Side-chain substitutions at a nanobody interface with a putative quinol monooxygenase

The target, a putative quinol monooxygenase from Geminicoccus, has the sequence: MITITAIIRAKPGHEEEVHQALLLSGSEGSAHEPGTLGYHVGRAVEDPAVFTTYERFASRQAMDLHNATTGKRFFDAVGHLLDGAPTFAVCEEIWVK

The starting nanobody has the sequence: QVQLQESGGGLVQAGGSLRLSCAASERAFLLIAMGWFRQAPGREREFLAQIIVIYGLTYYAESVKDRTTISRDNAKNTVYLEMNNLNADDTGIYFCAASGFSSGEPPSSFDYWGQGTQVTVSS

A model of the two together, with the target as the first chain:
């Protein structure tokens, strides 16, 4: 099980565009990517410009497909509206309840 | 263990171009960010460019952004640096670097380093 954890900040005034793009990524991943086992989006309680993702993939190949399709579409659409580089970590799950 | 192998260094004429390659020995998903630095004799290591390899997002030092390109080939676990219009100040050892973590502010903190490849610009 491979995961991505991300922190993404929108530029001032572009928060809702980034918000909607993340929701689209989640819905497209769920609909079209059988190897994308989870796609969770959060919005920081204290900062409406900050979003998080937690993404779960069956394999590295499933992650690569997601990044090359849904991930690429996200960054093509709103990458220029992000404030700084996103923070990412690619992980193996150590413990799951 | 991650090993990084730079290639493409050597002698280049002033006004010419360089194209460096950096191949990673391990699977690319462990290398979220890759970058290029250089070091002239007696100077501190200088950031040139970085790429977030899973998404192709690029960042450049202001001093070189007009003549420098970083790119990737994820199938080969390889990142490239092209730099045009070279001059004597571009002489130095060029290092590839990699991280399994992308920070929000470039340049990232890099944990893995190649041994470097010498680039010498002649007049």
């Amino acid at each position: 099980m491979i995961t991505i954890t991300a922190i993404i900040r929108a530029k001032p005034g572009h928060e809702e565009e980034v918000h909607q793009a993340l929701l689209l990524s989640g819905s497209e991943g769920s609909a079209h990517e059988p190897g994308t086992l989870g796609y969770h989006v959060g919005r920081a309680v204290e900062d409406p410009a900050v979003f998080t993702t937690y993404e779960r993939f069956a394999s590295r190949q499933a992650m690569d497909l997601h990044n090359a399709t849904t991930g690429k579409r996200f960054f093509d659409a709103v990458g220029h509206l992000l404030d700084g580089a996103p923070t990412f970590a690619v992980c193996e799950e150590i413990w799951v309840k | 263990q991650v090993q990084l192998q730079e290639s493409g260094g050597g002698l280049v004429q002033a006004g010419g171009s360089l194209r460096l390659s950096c191949a990673a020995s391990e699977r690319a998903f462990l290398l979220i960010a890759m970058g290029w630095f250089r070091q002239a004799p007696g100077r501190e290591r200088e950031f040139l460019a970085q790429i977030i390899v899973i998404y192709g997002l690029t960042y450049y030092a202001e001093s070189v952004k007009d003549r420098t390109t970083i790119s990737r080939d994820n199938a080969k676990n390889t990142v490239y640096l092209e730099m045009n219009n070279l001059n004597a100040d571009d002489t130095g050892i060029y290092f590839c670097a990699a991280s399994g973590f992308s920070s929000g502010e470039p340049p990232s903190s890099f944990d893995y380093w190649g041994q470097g490849t010498q680039v010498t610009v002649s007049s």

The site comprises a helical face bearing target R60, N67 and F75, a loop at A85 and P86, and the strand from T87 to V90. Initially, the binder's CDR1 meets R60 and the strand, CDR2 reaches from N67 and F75 to A85 and F88, and CDR3 hydrogen-bonds along the loop and strand. Numbering is sequential along each chain, without an antibody scheme. All structures and binding outcomes are computed rather than measured. Each step alters the best binder so far, called the template, and is compared with it.

The first step changes R to G at position 27, F to Y at 101 and S to D at 102. Binder R27 has no stable contact, F101 rests on target T87, and S102 hydrogen-bonds to the backbone of P86 and F88. The mutant shows diminished predicted binding. No reliable pose emerges; a carboxylate may sit poorly beside the target's backbone carbonyls.

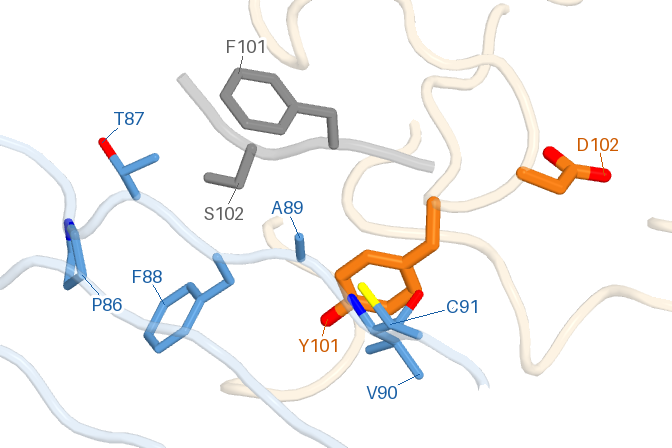
F to Y at 101 and S to D at 102, overlaid on the earlier pose near target P86 to C91, with old side chains gray, new ones orange and target residues blue. The close-ups each come from a single predicted structure, whose polar contacts are dashed; the text goes by what most predictions agree on, which may be fewer bonds.

Step two changes S to V at position 102 and S to A at 103, where the serine only grazes target A85 to T87. Applied to this binder, the pair is predicted to be neutral, and it is not retained. Binder V102 keeps the backbone bond to F88, while the bond to P86 and those from binder G104 disappear. The serine hydroxyls thus seem dispensable here.

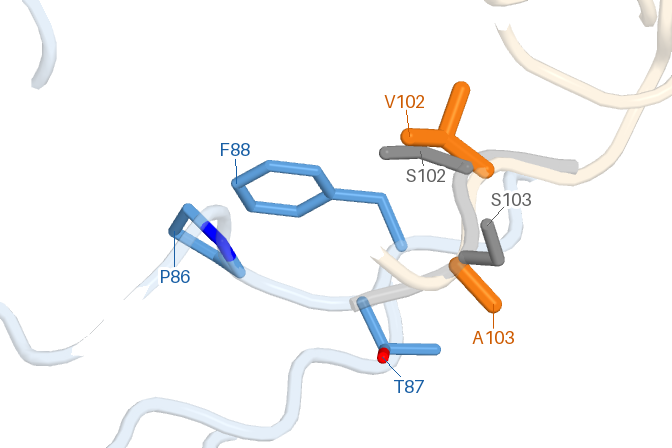
S to V at 102 and S to A at 103, beside target P86, T87 and F88.

Step three changes A to E at position 28, I to S at 54 and Y to H at 59. Binder A28 has no lasting contact, I54 brushes target N67, and Y59 lies against A85. The expectation is that these substitutions weaken binding. The complex cannot be placed reliably, perhaps because CDR2 gives up nonpolar surface.

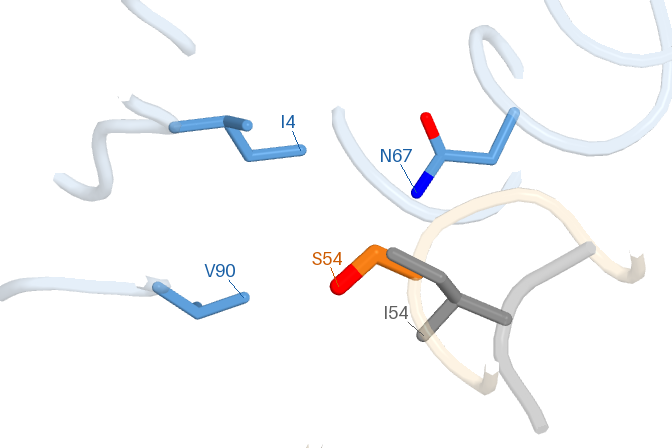
I to S at 54, near target I4, N67 and V90.

Step four changes F to L at position 101, against target T87, and G to F at 104, whose backbone bonds to A85 and T87. The predicted outcome is a loss of binding, without a dependable pose. Glycine permits a close backbone approach that a phenyl ring could obstruct.

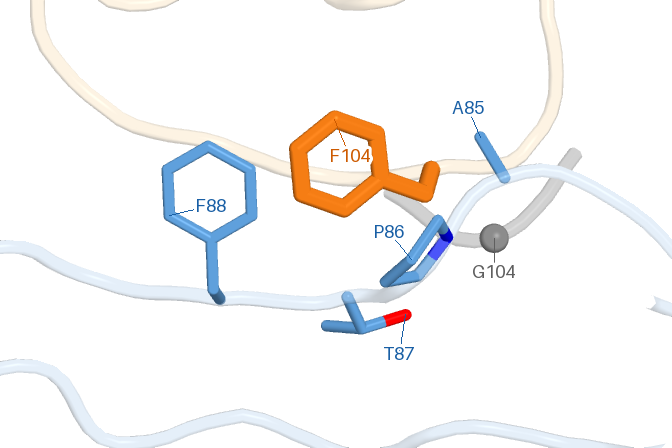
G to F at 104, beside target A85 to F88.

Step five changes I to T at position 32 and S to D at 103. Binder I32 covers target F88, A89 and V90, while S103 skims A85 to T87. With this pair, modelled binding weakens. No convincing pose is found, plausibly because both substitutions bring more polar groups to a largely nonpolar surface.

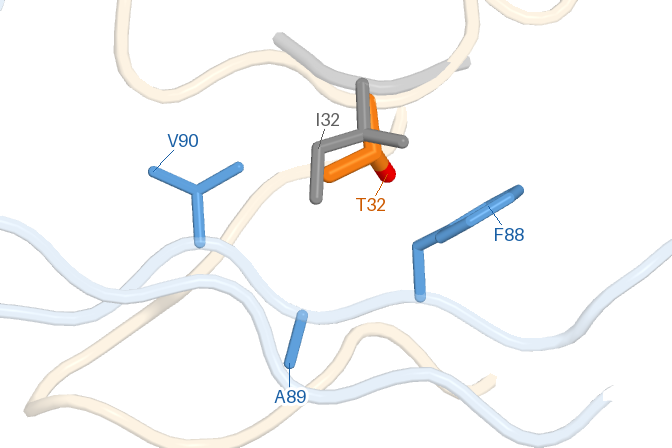
I to T at 32, overlaid on the earlier pose near target F88, A89 and V90.

Step six changes L to I at position 57 and Y to N at 59, residues that rest on target F75 and A85 respectively. Predicted engagement of the target wanes, and the pose is again uncertain. Altered branching or the missing ring may leave this edge poorly covered.

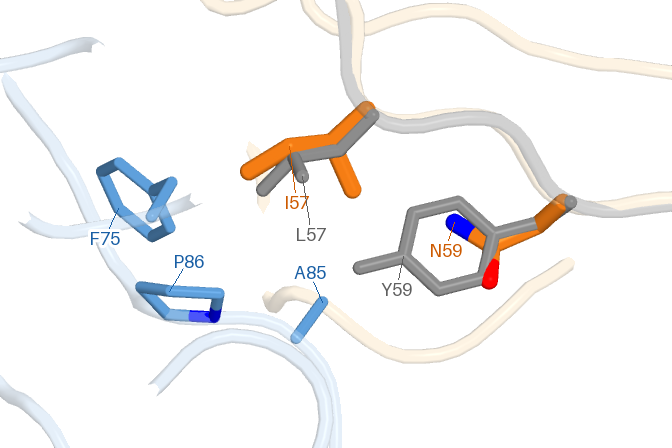
L to I at 57 and Y to N at 59, overlaid on the earlier pose near target F75, A85 and P86.

Step seven changes I to P at position 32, over the target strand, and Y to W at 55, where tyrosine hydrogen-bonds to N67 and contacts F75 and F88. The mutant shows greatly enhanced predicted binding and becomes the template. Binder W55 gives up the N67 bond but nestles among target I8, G71, F74, F75, L82 and P86, while P32 retains F88 and A89. Binder E26 gains a salt bridge to R60, and the V53 backbone bonds to N67. The larger indole probably fills a hydrophobic pocket better, although proline may also contribute by stiffening CDR1.

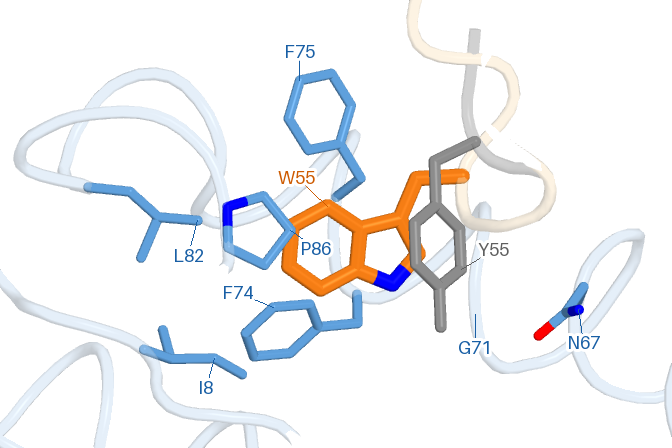
Y to W at 55, among target I8, N67, G71, F74, F75, L82 and P86.

Step eight changes I to Y at position 54 and F to I at 101. In the template, I54 touches target N67, P86 and F88, and F101 touches T87 and F88. The pair is predicted to be detrimental to binding. Binder Y54 extends to target I4, M63 and V90, but I101 makes only glancing contact, and the backbone bond from S102 to F88 is lost. The tyrosine's wider reach apparently fails to offset a looser hold on the strand.

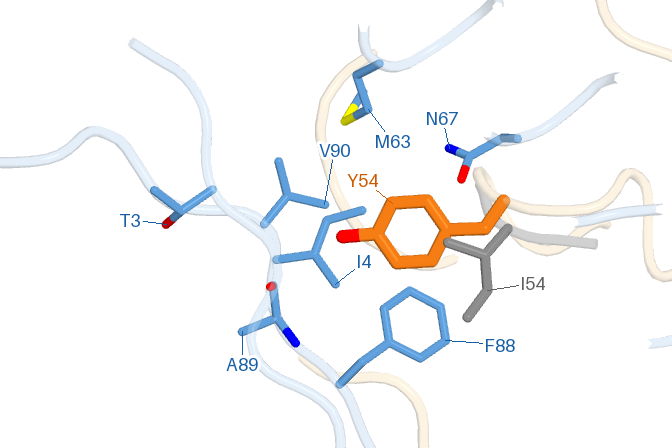
I to Y at 54, near target I4, M63, N67, F88 and V90.

Step nine changes F to I at position 101, over target T87 and F88, and S to G at 102, which both touches and backbone-bonds to F88. These substitutions are expected to weaken binding severely. Binder G102 keeps the bond, but neither new residue sits snugly, and the E26 salt bridge and V53 bond to N67 vanish. In this template, trimming both side chains may unsettle the wider interface.

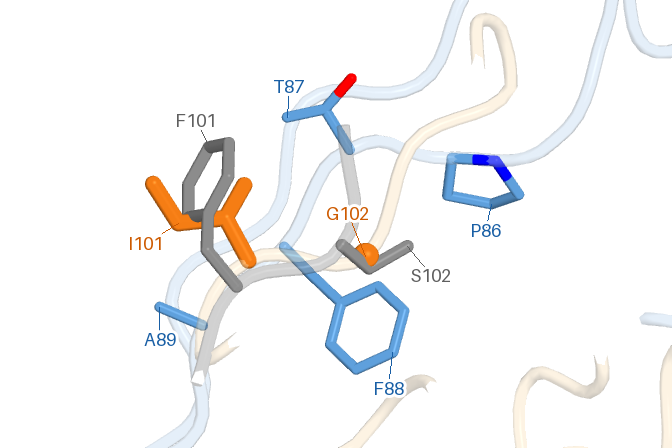
F to I at 101 and S to G at 102, beside target P86 to A89.

Step ten changes F to Y at position 29, W to E at 55 and S to G at 103. Binder F29 leans on target R60, W55 occupies the pocket by F75, and S103 grazes P86 and T87. The computed outcome is a large loss of binding, with no credible pose. Placing a charge in the hydrophobic pocket is the likeliest cause, though it is not isolated.

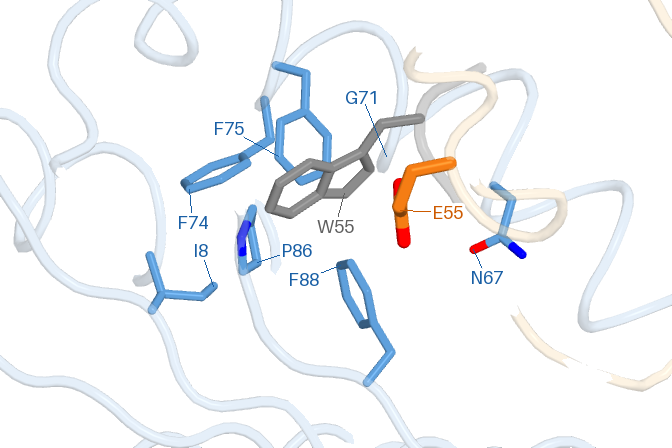
W to E at 55, among target I8, N67, G71, F74, F75, P86 and F88.

Step eleven changes L to R at position 30, where leucine touches target I2 and R60, together with I to Y at 54 and F to I at 101, both next to F88. With these substitutions, predicted binding improves, and all are carried forward. The pose shifts: binder E26 and F29 release R60, Y54 settles on N67 and F88, and W55 gains a hydrogen bond to N67 and contact with F88. Only R30 distinguishes this variant from that of step eight, so it makes the difference in this background. Having no stable target contact, it presumably acts indirectly, by favoring the new pose.

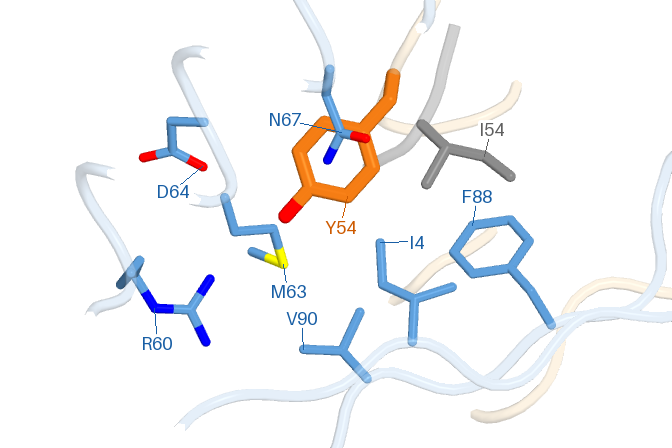
I to Y at 54, near target R60, M63, D64, N67, F88 and V90.

Step twelve changes Y to M at position 59, against target G84 and A85, and S to D at 102, which bonds to the backbone of P86 and F88. Modelled engagement falls sharply. Binder M59 loses contact, D102 forms neither bond, and Y54 and W55 leave N67 as the pose moves. New salt bridges, from binder E26 to R60 and binder R30 to E92, seem a poor exchange for these central contacts.

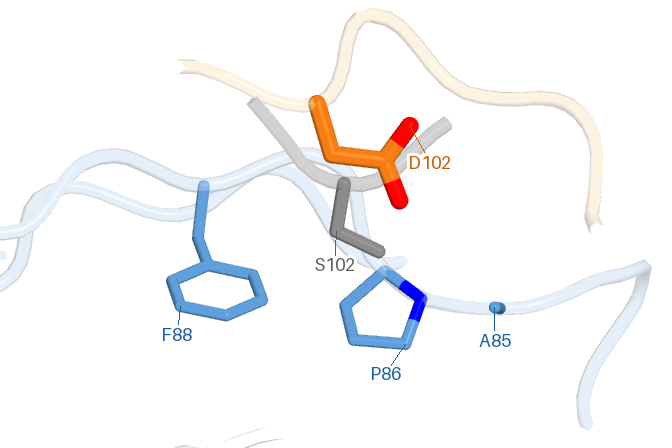
S to D at 102, beside target A85, P86 and F88.

Step thirteen changes L to F at position 57, which touches target F75 and P86, and Y to D at 59, over G84 and A85. The mutant's predicted binding is greatly diminished. Binder F57 moves onto G84 and A85, D59 finds no partner, and W55 loses its bond to N67. One ring apparently stands in for the other at the cost of covering F75.

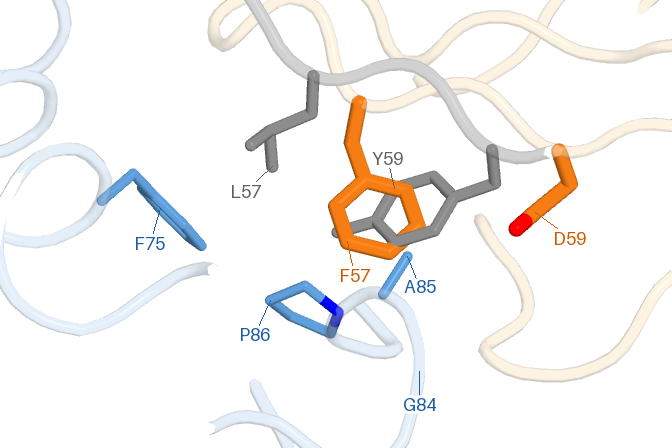
L to F at 57 and Y to D at 59, near target F75, G84, A85 and P86.

Step fourteen changes S to G at position 102, bonded to target P86 and F88, and P to S at 106, which now has no stable contact. The pair is predicted to be beneficial and enters the template. Binder G102 touches the target only lightly and S106 remains free, but I101 now rests on T87 and takes over the backbone bond to F88, while S103 hydrogen-bonds to T87. Added flexibility may let CDR3 realign. Since I101 and G102 also occur in step nine, their value seems to depend on the surrounding sequence.

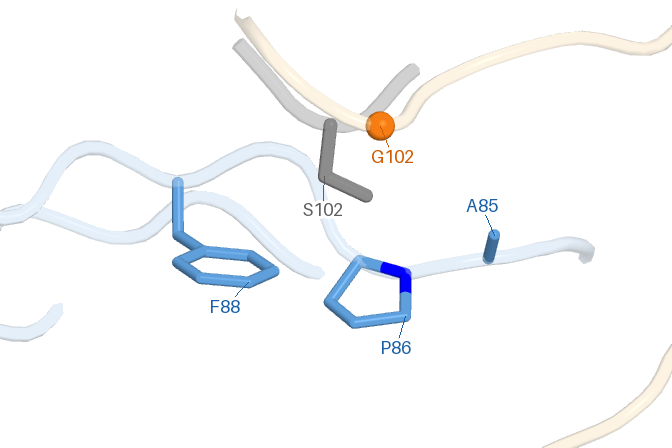
S to G at 102, beside target A85, P86 and F88.

Step fifteen changes I to H at position 52, against target F88, and I to L at 101, which holds T87 and F88. Binding is expected to weaken greatly. Binder L101 preserves its predecessor's contacts, whereas H52 scarcely reaches F88 and W55 loses P86. This points, without proof, to the polar histidine as a poor partner for the target's phenyl ring.

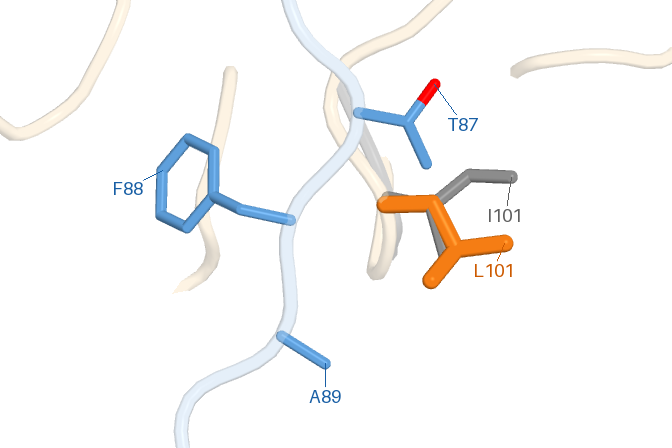
I to L at 101, beside target T87, F88 and A89.

Step sixteen changes P to F at position 32, I to E at 101 and G to Y at 102. Binder P32 touches target F88, I101 pairs with its backbone, and G102 skims A85 to T87. The predicted outcome is a large loss of binding. The pose shifts, with E101 bonding to the V90 backbone, Y102 meeting A89 and F32 spanning F88 and V90. Binder V53 and Y54 both leave F88, suggesting that added bulk pushes the binder out of register.

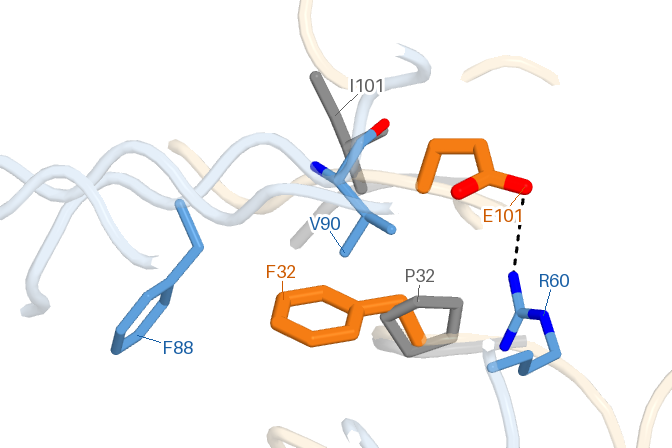
I to E at 101 and P to F at 32, near target R60, F88 and V90, with the old binder overlaid on the new pose.

Step seventeen changes Y to M at position 54 and W to V at 55. Both rings contact target N67 and F88, and W55 also reaches G71, F75 and P86. With this pair, computed binding drops steeply and no trustworthy pose remains. Hydrophobicity alone appears insufficient, as valine is too short to fill the pocket and cannot replace the indole's hydrogen bond.

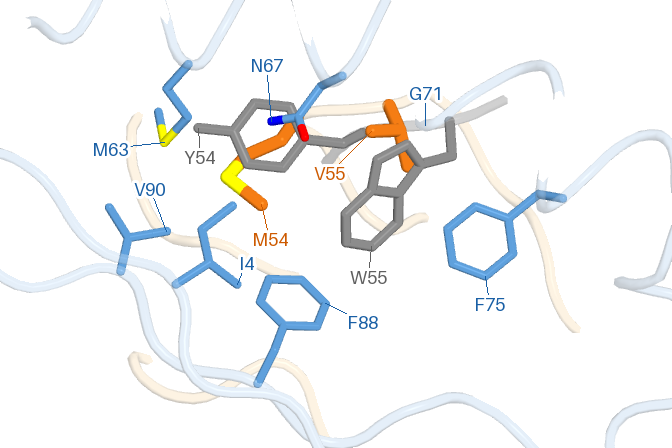
Y to M at 54 and W to V at 55, near target M63, N67, G71, F75 and F88.

Step eighteen changes V to N at position 53, Y to G at 59 and G to L at 102. Binder V53 touches target F88, Y59 covers G84 and A85, and G102 lies lightly along A85 to T87. Predicted engagement wanes markedly. No pose is well defined, so lost nonpolar contact and crowding in CDR3 cannot be told apart.

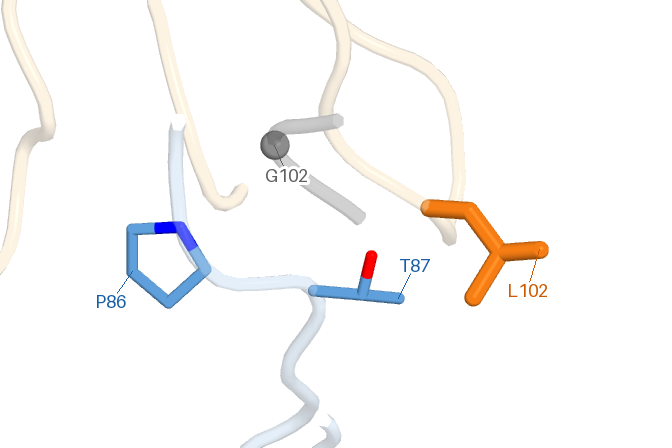
G to L at 102, overlaid on the earlier pose near target P86 and T87.

Step nineteen changes Q to T at position 50, which brushes target A85, and I to R at 101, which holds T87 and F88. The mutant shows much diminished predicted binding. Binder T50 loses contact and R101 only grazes F88. The backbone bond passes to G102 and Y54 gains M63 and V90, but S103 releases T87 and V53 leaves F88. A long, charged side chain probably seats poorly on this strand.

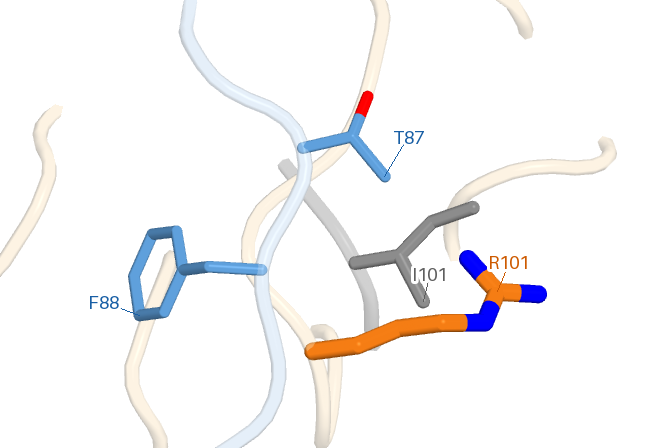
I to R at 101, beside target T87 and F88.

The best design is that of step fourteen, with a confidently modelled interface and predicted binding far above the start. It carries R30, P32, Y54, W55, I101, G102 and S106, and its sequence is: QVQLQESGGGLVQAGGSLRLSCAASERAFRLPAMGWFRQAPGREREFLAQIIVYWGLTYYAESVKDRTTISRDNAKNTVYLEMNNLNADDTGIYFCAASGIGSGESPSSFDYWGQGTQVTVSS

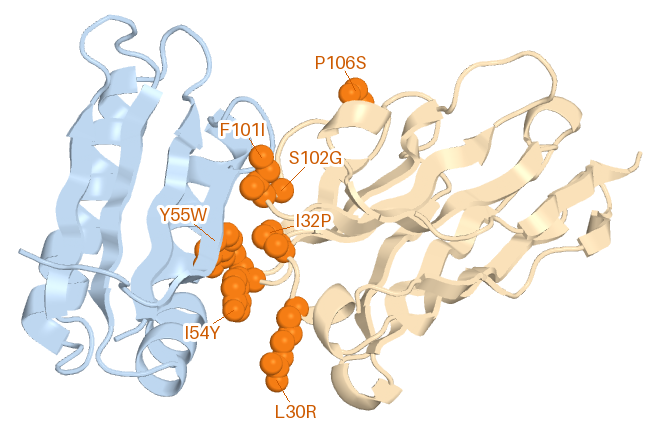
The final complex, with the target pale blue, the binder pale orange and side chains that differ from the start as orange spheres.

The predictions favor a binder that surrounds target F88 with nonpolar or aromatic side chains, here P32, I52, V53 and Y54, and places tryptophan at 55 to fill the pocket by F75 and hydrogen-bond to N67. They favor leucine at 57 over F75 and P86, and tyrosine at 59 over G84 and A85, although neither was varied alone. Along the strand, they favor isoleucine at 101 with a backbone bond to F88, a small residue at 102 and serine at 103 bonding to T87, in the pose that accompanies R30. They disfavor variants with charge at 55 or 101 to 103, bulk at 102 or 104, or polar replacements around F88, and peripheral salt bridges do not appear to compensate for a disturbed center.